The target is peptidylprolyl isomerase from Zophobas morio.

Target sequence: MIARHGKTLGVYYTGRFLNNRKIFDSCLKGPPFKFRLGCGEVIRGWDQGIADMKAGGSRVLTVPPTQAYGPRGIPGSIPPNSTLVFEIHLKYVK

Starting minibinder sequence: DEELLYEEMKKDPNLKKAVERKKKEYGEKFEENMEEIMKEFKKDFGMFYKRMENKVAEKIKKKQ

Folding the sequences together gives this model.
Amino acid sequence: MIARHGKTLGVYYTGRFLNNRKIFDSCLKGPPFKFRLGCGEVIRGWDQGIADMKAGGSRVLTVPPTQAYGPRGIPGSIPPNSTLVFEIHLKYVK
Amino acid sequence: DEELLYEEMKKDPNLKKAVERKKKEYGEKFEENMEEIMKEFKKDFGMFYKRMENKVAEKIKKKQ
């Protein structure tokens, strides 16, 4: 199965800050994180960067702040203007 | 259900400080502006917001 726009995906992932490599988020066990591709349910870097992955595949995404959380970030979690690195493991496409 | 979603976000380690900051920003007007604030959170929190939605959906499903 191929990750096409409009499909529901389940992923495992690790997200790190590029600048210090610290993990800010992960989902590596239990139910995969579920979202609909191409619908703005996730950051733009994911909607664009996960497209065309095959189920069972993996990809590393380096996401600039303009495609992530921008100059605002998320107070307490994502600093302003953070570039993020995600290791994405596509578990299913439905 | 916006109330359940807000409660999940308040206790989430990744979002709780951002939620606390927004509450301080609105002060006494926080509750009356809840609908607009939740729209801002949806825009600003990316996949963290979707994860909260998934959690709430699972809780509602278990109650039914």

Every structure and change in binding described here is a computational prediction, and none has been measured.

Round 1 makes two changes to the starting binder, F45->Y and M47->Q. F45, in helix 3, rests on target I74, while M47, in helix 4, sits among target F33, V42, I43, W46 and F86. Does predicted binding get worse or better?

Result: Worse, most likely. Y45 still meets target I74. Q47 hydrogen-bonds to target Y69 and the I43 backbone but no longer reaches F86. Binder F48 gains target I78, while binder L15 and K17 lose target I74 and G76. The losses may outweigh the gains, though neither change can be blamed alone.

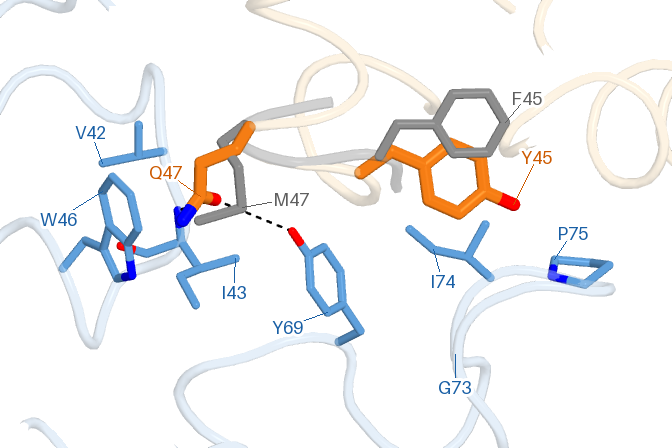
M47->Q and F45->Y are shown with old side chains in gray, new ones in orange and target residues, including I43, Y69 and I74, in blue. Only one of the repeated predictions is pictured each time, with dashes for its possible hydrogen bonds; some don't hold up in repeat predictions, and the text doesn't count them.

Round 2 tries A18->F in helix 2, where the binder's alanine lies against target P75. Is this likely to strengthen binding?

Result: No, it is predicted to weaken it greatly. The variant has no reliable placement on the target, so its contacts are unknown. A phenyl ring may simply be too large for a spot that holds a methyl group.

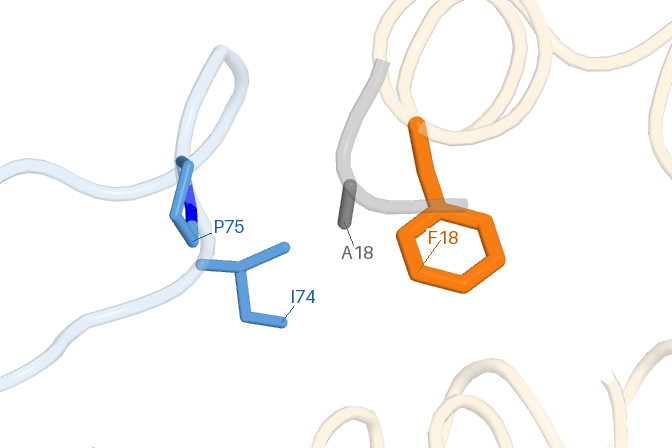
A18->F is shown beside target I74 and P75.

Round 3 pairs R21->K with K50->G. Binder R21, in helix 2, touches target P75. Binder K50, in helix 4, lies along target F33, F35 and E41 and forms a salt bridge with that glutamate. Does predicted binding drop?

Result: Yes, it is computed to drop steeply, and no trustworthy bound structure emerges. Glycine can supply neither the packing nor the charge of lysine, and it tends to loosen helices. That is a plausible cause, but this round does not separate the two changes.

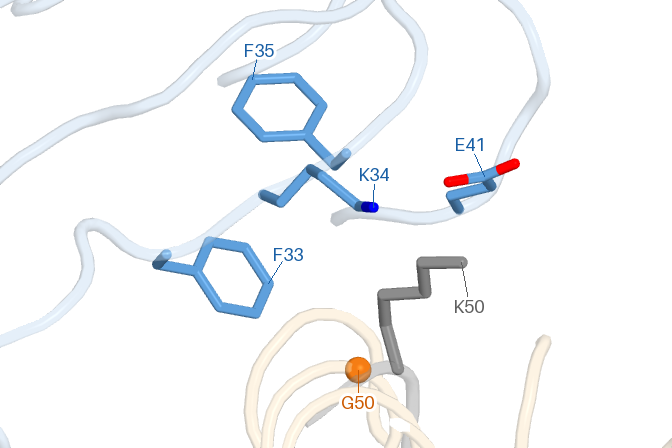
K50->G is shown with target F33, K34, F35 and E41.

Round 4 brings M47->W and K50->Y to helix 4. The methionine occupies the target's pocket around V42, I43 and W46, and the lysine pairs with target E41. Is predicted binding up, down or flat?

Result: Far down, by the prediction, with no dependable arrangement of the complex. Tryptophan may overfill the pocket, and tyrosine cannot replace a salt bridge. Either or both could be responsible.

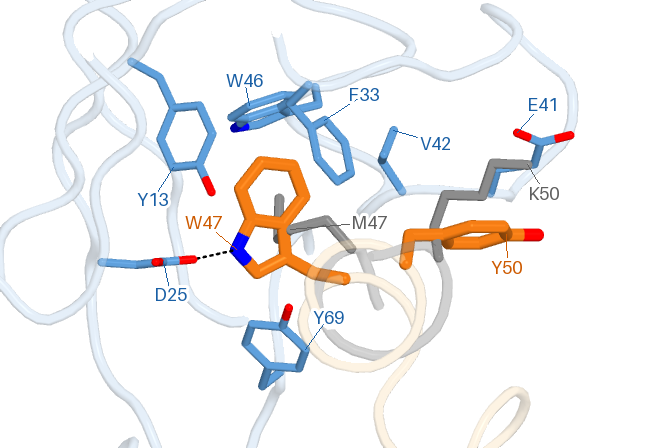
M47->W and K50->Y appear among target F33, E41, V42, W46 and Y69.

Round 5 makes F48->L in helix 4, where the binder's ring contacts target F24, D25, Y69 and I74. Which word fits the variant's expected binding, stronger or weaker?

Result: Weaker, by a wide predicted margin. Of those partners, L48 keeps only I74. New contacts elsewhere, including a hydrogen bond from binder N14 to target S77, do not compensate. Leucine probably lacks the reach and flat face needed to span this partly aromatic patch.

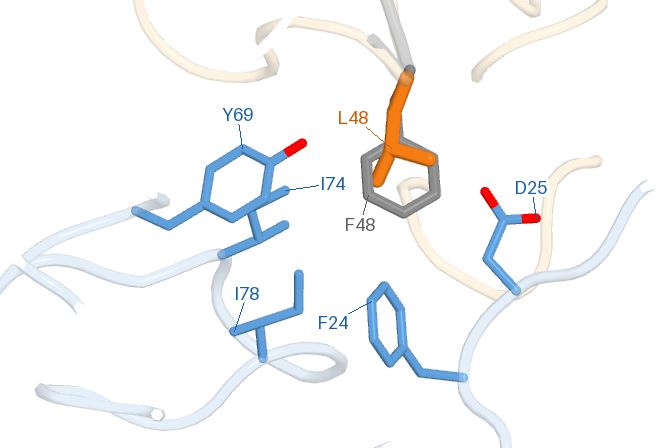
F48->L is shown with target F24, D25, Y69, I74 and I78.

Round 6, still on the starting design, combines P13->K and R51->K. Binder P13, in a loop, only grazes target S77. Binder R51, in helix 4, hydrogen-bonds to target Y13, forms a salt bridge with D25 and leans on F33. Does predicted binding get worse or better?

Result: Better, most likely, and both changes pass into the running best. K13 has no lasting contact with the target, while K51 keeps all of the arginine's interactions. Binder F48 gains target I78, and binder K22 no longer sits near the like charge of target R72. These shifts may help, but both also occur in round 1, so the contacts do not fully explain the gain or assign it to one change.

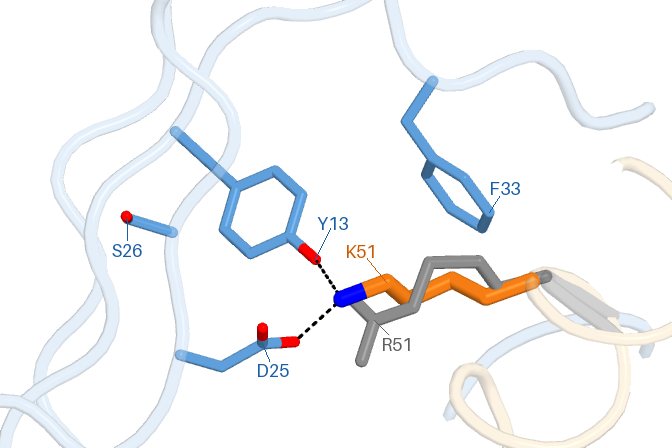
R51->K is shown with target Y13, D25, S26 and F33.

Round 7 tries M47->Q with F48->Q. The binder's methionine fills the pocket by target W46, and its phenylalanine touches target F24, D25, Y69, I74 and I78. Is the pair likely to strengthen binding?

Result: No, it is predicted to weaken it severely. The binder cannot be placed with confidence. Making both neighbors polar probably removes too much packing at once, and round 5 suggests that losing the ring is costly in itself.

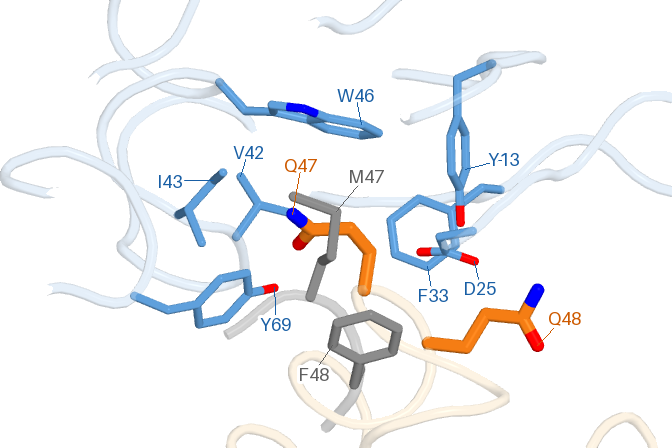
M47->Q and F48->Q appear among target D25, F33, I43, W46 and Y69.

Round 8 makes M47->N alone, replacing the side chain that contacts target F33, V42, I43, W46 and F86. Judge this variant: does predicted binding drop?

Result: No, it is expected to climb, and N47 joins the running best. The asparagine gives up the pocket's F33, W46 and F86 but stays against target V42 and I43. It hydrogen-bonds to the target's I43 backbone, and its own backbone bonds to target Y69. Binder K51 adds a hydrogen bond to the target's S26 backbone. Glutamine bonds to the same residues in round 1, so the shorter amide may do so with less disturbance nearby, although that round also changes position 45.

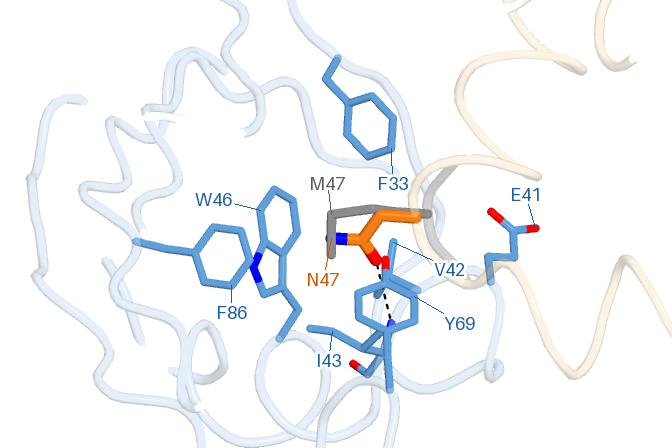
M47->N is shown with target F33, V42, I43, W46, Y69 and F86.

Round 9 introduces F48->W and N54->Q in helix 4. Binder F48 spans target F24, D25, Y69, I74 and I78, and binder N54 hydrogen-bonds to the target's K34 backbone. Up, down or flat: where does computed binding go?

Result: Down, in the prediction. W48 picks up target S77 but loses Y69, while Q54 keeps the backbone bond and adds packing against target K34. The larger ring may fit less well beside Y69, though the two changes are not tested apart.

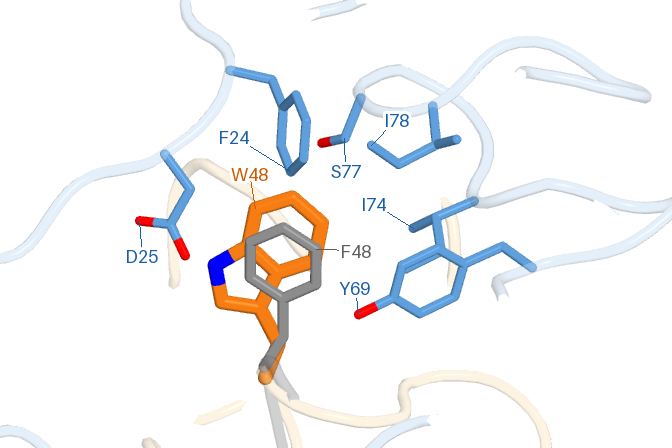
F48->W is shown with target F24, D25, Y69, I74, S77 and I78.

Round 10 tries F48->Y, adding a hydroxyl to the binder ring that lies among target F24, D25, Y69, I74 and I78. Is predicted binding stronger or weaker?

Result: Neither; it is predicted to be about equal, and the running best keeps F48. Y48 holds every partner except target F24, and binder K51 loses its bond to the target's S26 backbone. A ring of much the same size seems to preserve enough of the fit.

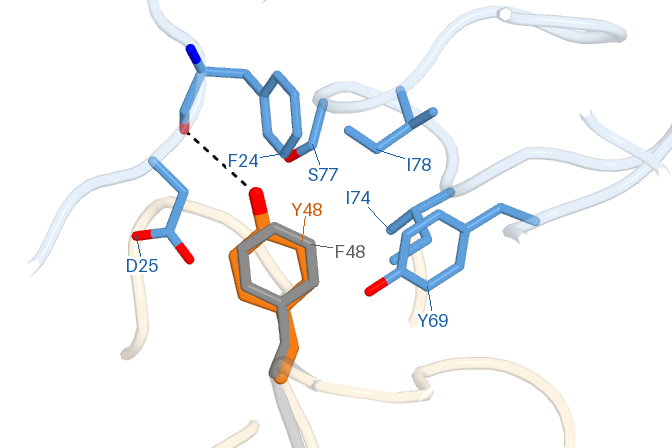
F48->Y appears among target F24, D25, Y69, I74 and I78.

Round 11 makes R21->K by itself, at the helix 2 position that touches target P75. Does modelled binding get worse or better?

Result: Most likely neither, so R21 stays. K21 rests on the same proline, presumably because either side chain offers a suitable stretch of hydrocarbon. This points to K50->G as the damaging change in round 3, although the surrounding design now differs.

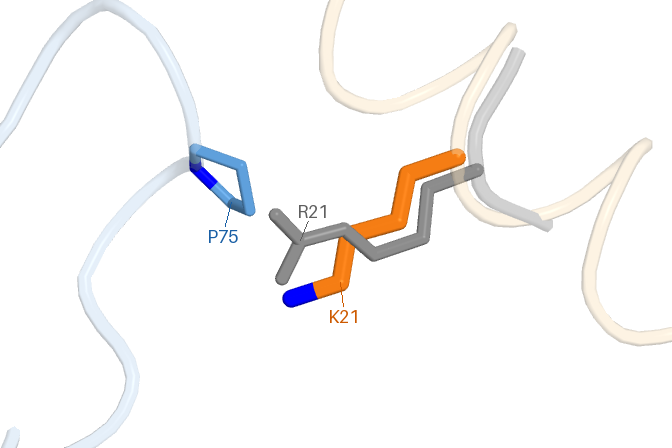
R21->K is shown beside target P75.

Round 12 puts A18->L and K22->Y into helix 2. Binder A18 sits against target P75, while K22 has no consistent target partner. Are these changes likely to strengthen binding?

Result: No, they are predicted to weaken it sharply. L18 still meets target P75, and Y22 finds no stable contact. Binder N14 gains packing on target S77, but binder L15 loses target I74, K17 loses target G76, and K51 loses its hydrogen bond to target Y13. Together with round 2, this suggests that bulk at position 18 displaces the binder, though Y22 may contribute.

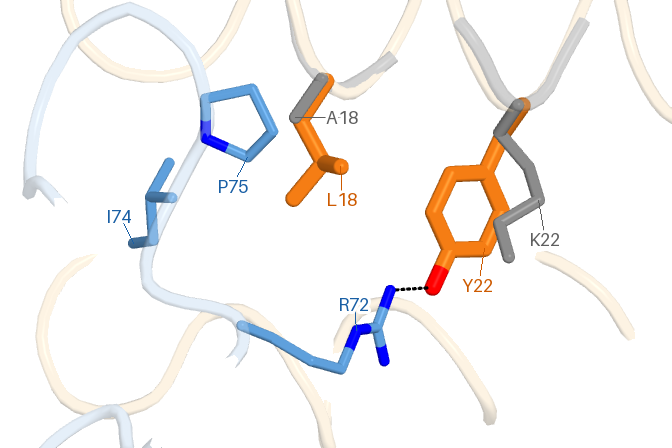
A18->L and K22->Y are shown near target R72, I74 and P75.

Round 13 tries K17->I in helix 2, where the binder's lysine lies across target P75 and G76. Does expected binding drop?

Result: No, it is predicted to hold steady, and K17 is retained. I17 touches the same two residues, which suggests that this contact needs some side-chain surface but no positive charge.

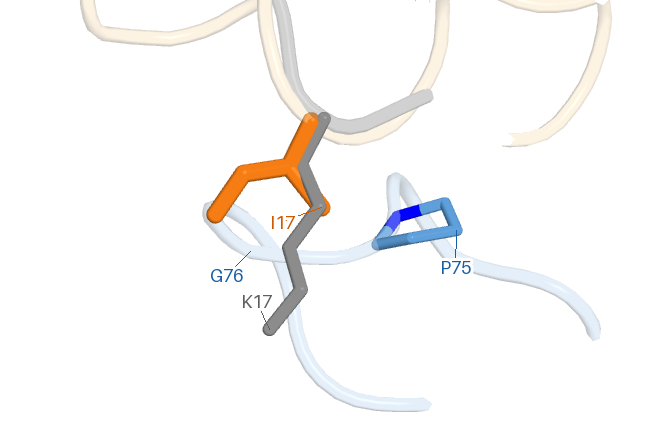
K17->I is shown with target P75 and G76.

Round 14 makes L15->Q in the binder loop before helix 2, where the leucine nestles against target I74. Is modelled binding up, down or flat?

Result: Down, by a large computed margin. Q15 makes no sustained contact with the target. A polar amide is probably a poor substitute for leucine against the nonpolar side chain of I74.

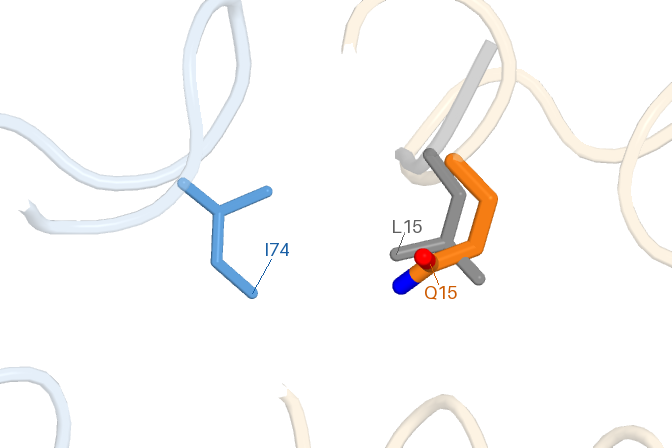
L15->Q is shown beside target I74.

Round 15 combines L15->I and N54->E. The binder's leucine contacts target I74, and its asparagine hydrogen-bonds to the target's K34 backbone. Pick the word for predicted binding: stronger or weaker?

Result: Much weaker, the prediction says. I15 only brushes target I74, and E54 rests on target K34 without the hydrogen bond. Binder K17 and A18 also lose target G76 and P75, respectively. Isoleucine branches closer to the backbone and may fit poorly, while glutamate's side chain cannot donate a hydrogen bond. The share of each change is unknown.

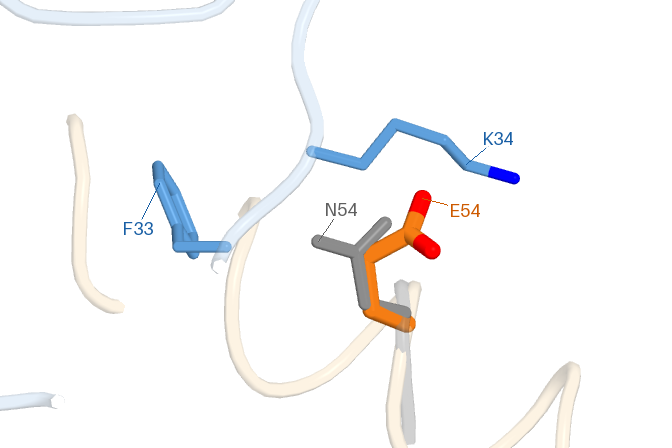
N54->E is shown with target F33 and K34.

Round 16 tries G46->L in the loop between binder helices 3 and 4, where the glycine makes only faint contact with target E41, I43 and Y69. Does predicted binding get worse or better?

Result: Far worse, most likely, and no credible bound arrangement is found. There may be no room for a side chain so near the target, or the turn may need a backbone shape that glycine adopts most easily.

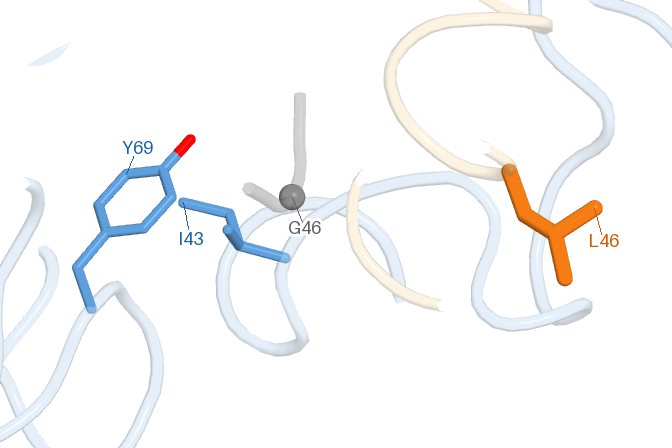
G46->L is overlaid on the earlier design's pose, near target I43 and Y69.

The overall best is the design from round 8, which carries P13->K, M47->N and R51->K. It is predicted to bind far better than the start, and its interface is modelled with confidence.

Final sequence: DEELLYEEMKKDKNLKKAVERKKKEYGEKFEENMEEIMKEFKKDFGNFYKKMENKVAEKIKKKQ

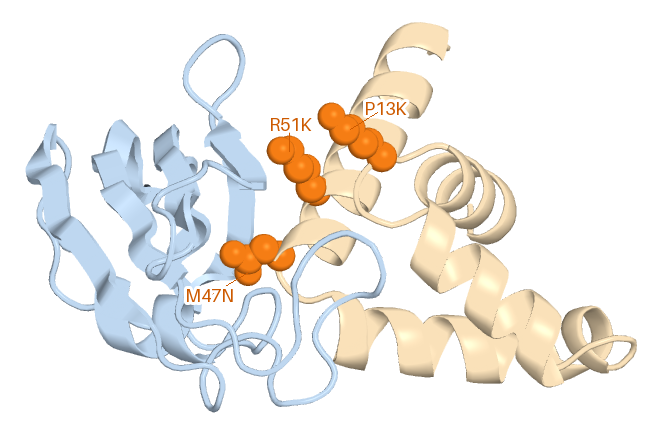
The whole final complex shows the target in pale blue, the binder in pale orange and the side chains that differ from the start as orange spheres.

The predictions favor a binder anchored by helix 4. At position 47 they prefer asparagine, a short amide that bonds to the target's I43 backbone. At 48 they favor a single aromatic ring, phenylalanine or tyrosine, against target Y69, I74 and I78. The best design places lysines at 50 and 51, opposite target E41 and D25, and a hydrogen-bonding amide at 54 by the target's K34 backbone, although these three positions are only changed in combination with others.

Along the target's loop from I74 to S77, the predictions favor leucine at binder position 15 and a small alanine at 18, while tolerating isoleucine at 17 and lysine at 21. They also favor keeping glycine at 46. They argue against bulk at 18 or 46, glutamine at 15 and loss of the ring at 48. Less certainly, because the evidence comes from paired changes, they disfavor tryptophan at 47 or 48, isoleucine at 15, glutamate at 54 and removal of the lysine at 50.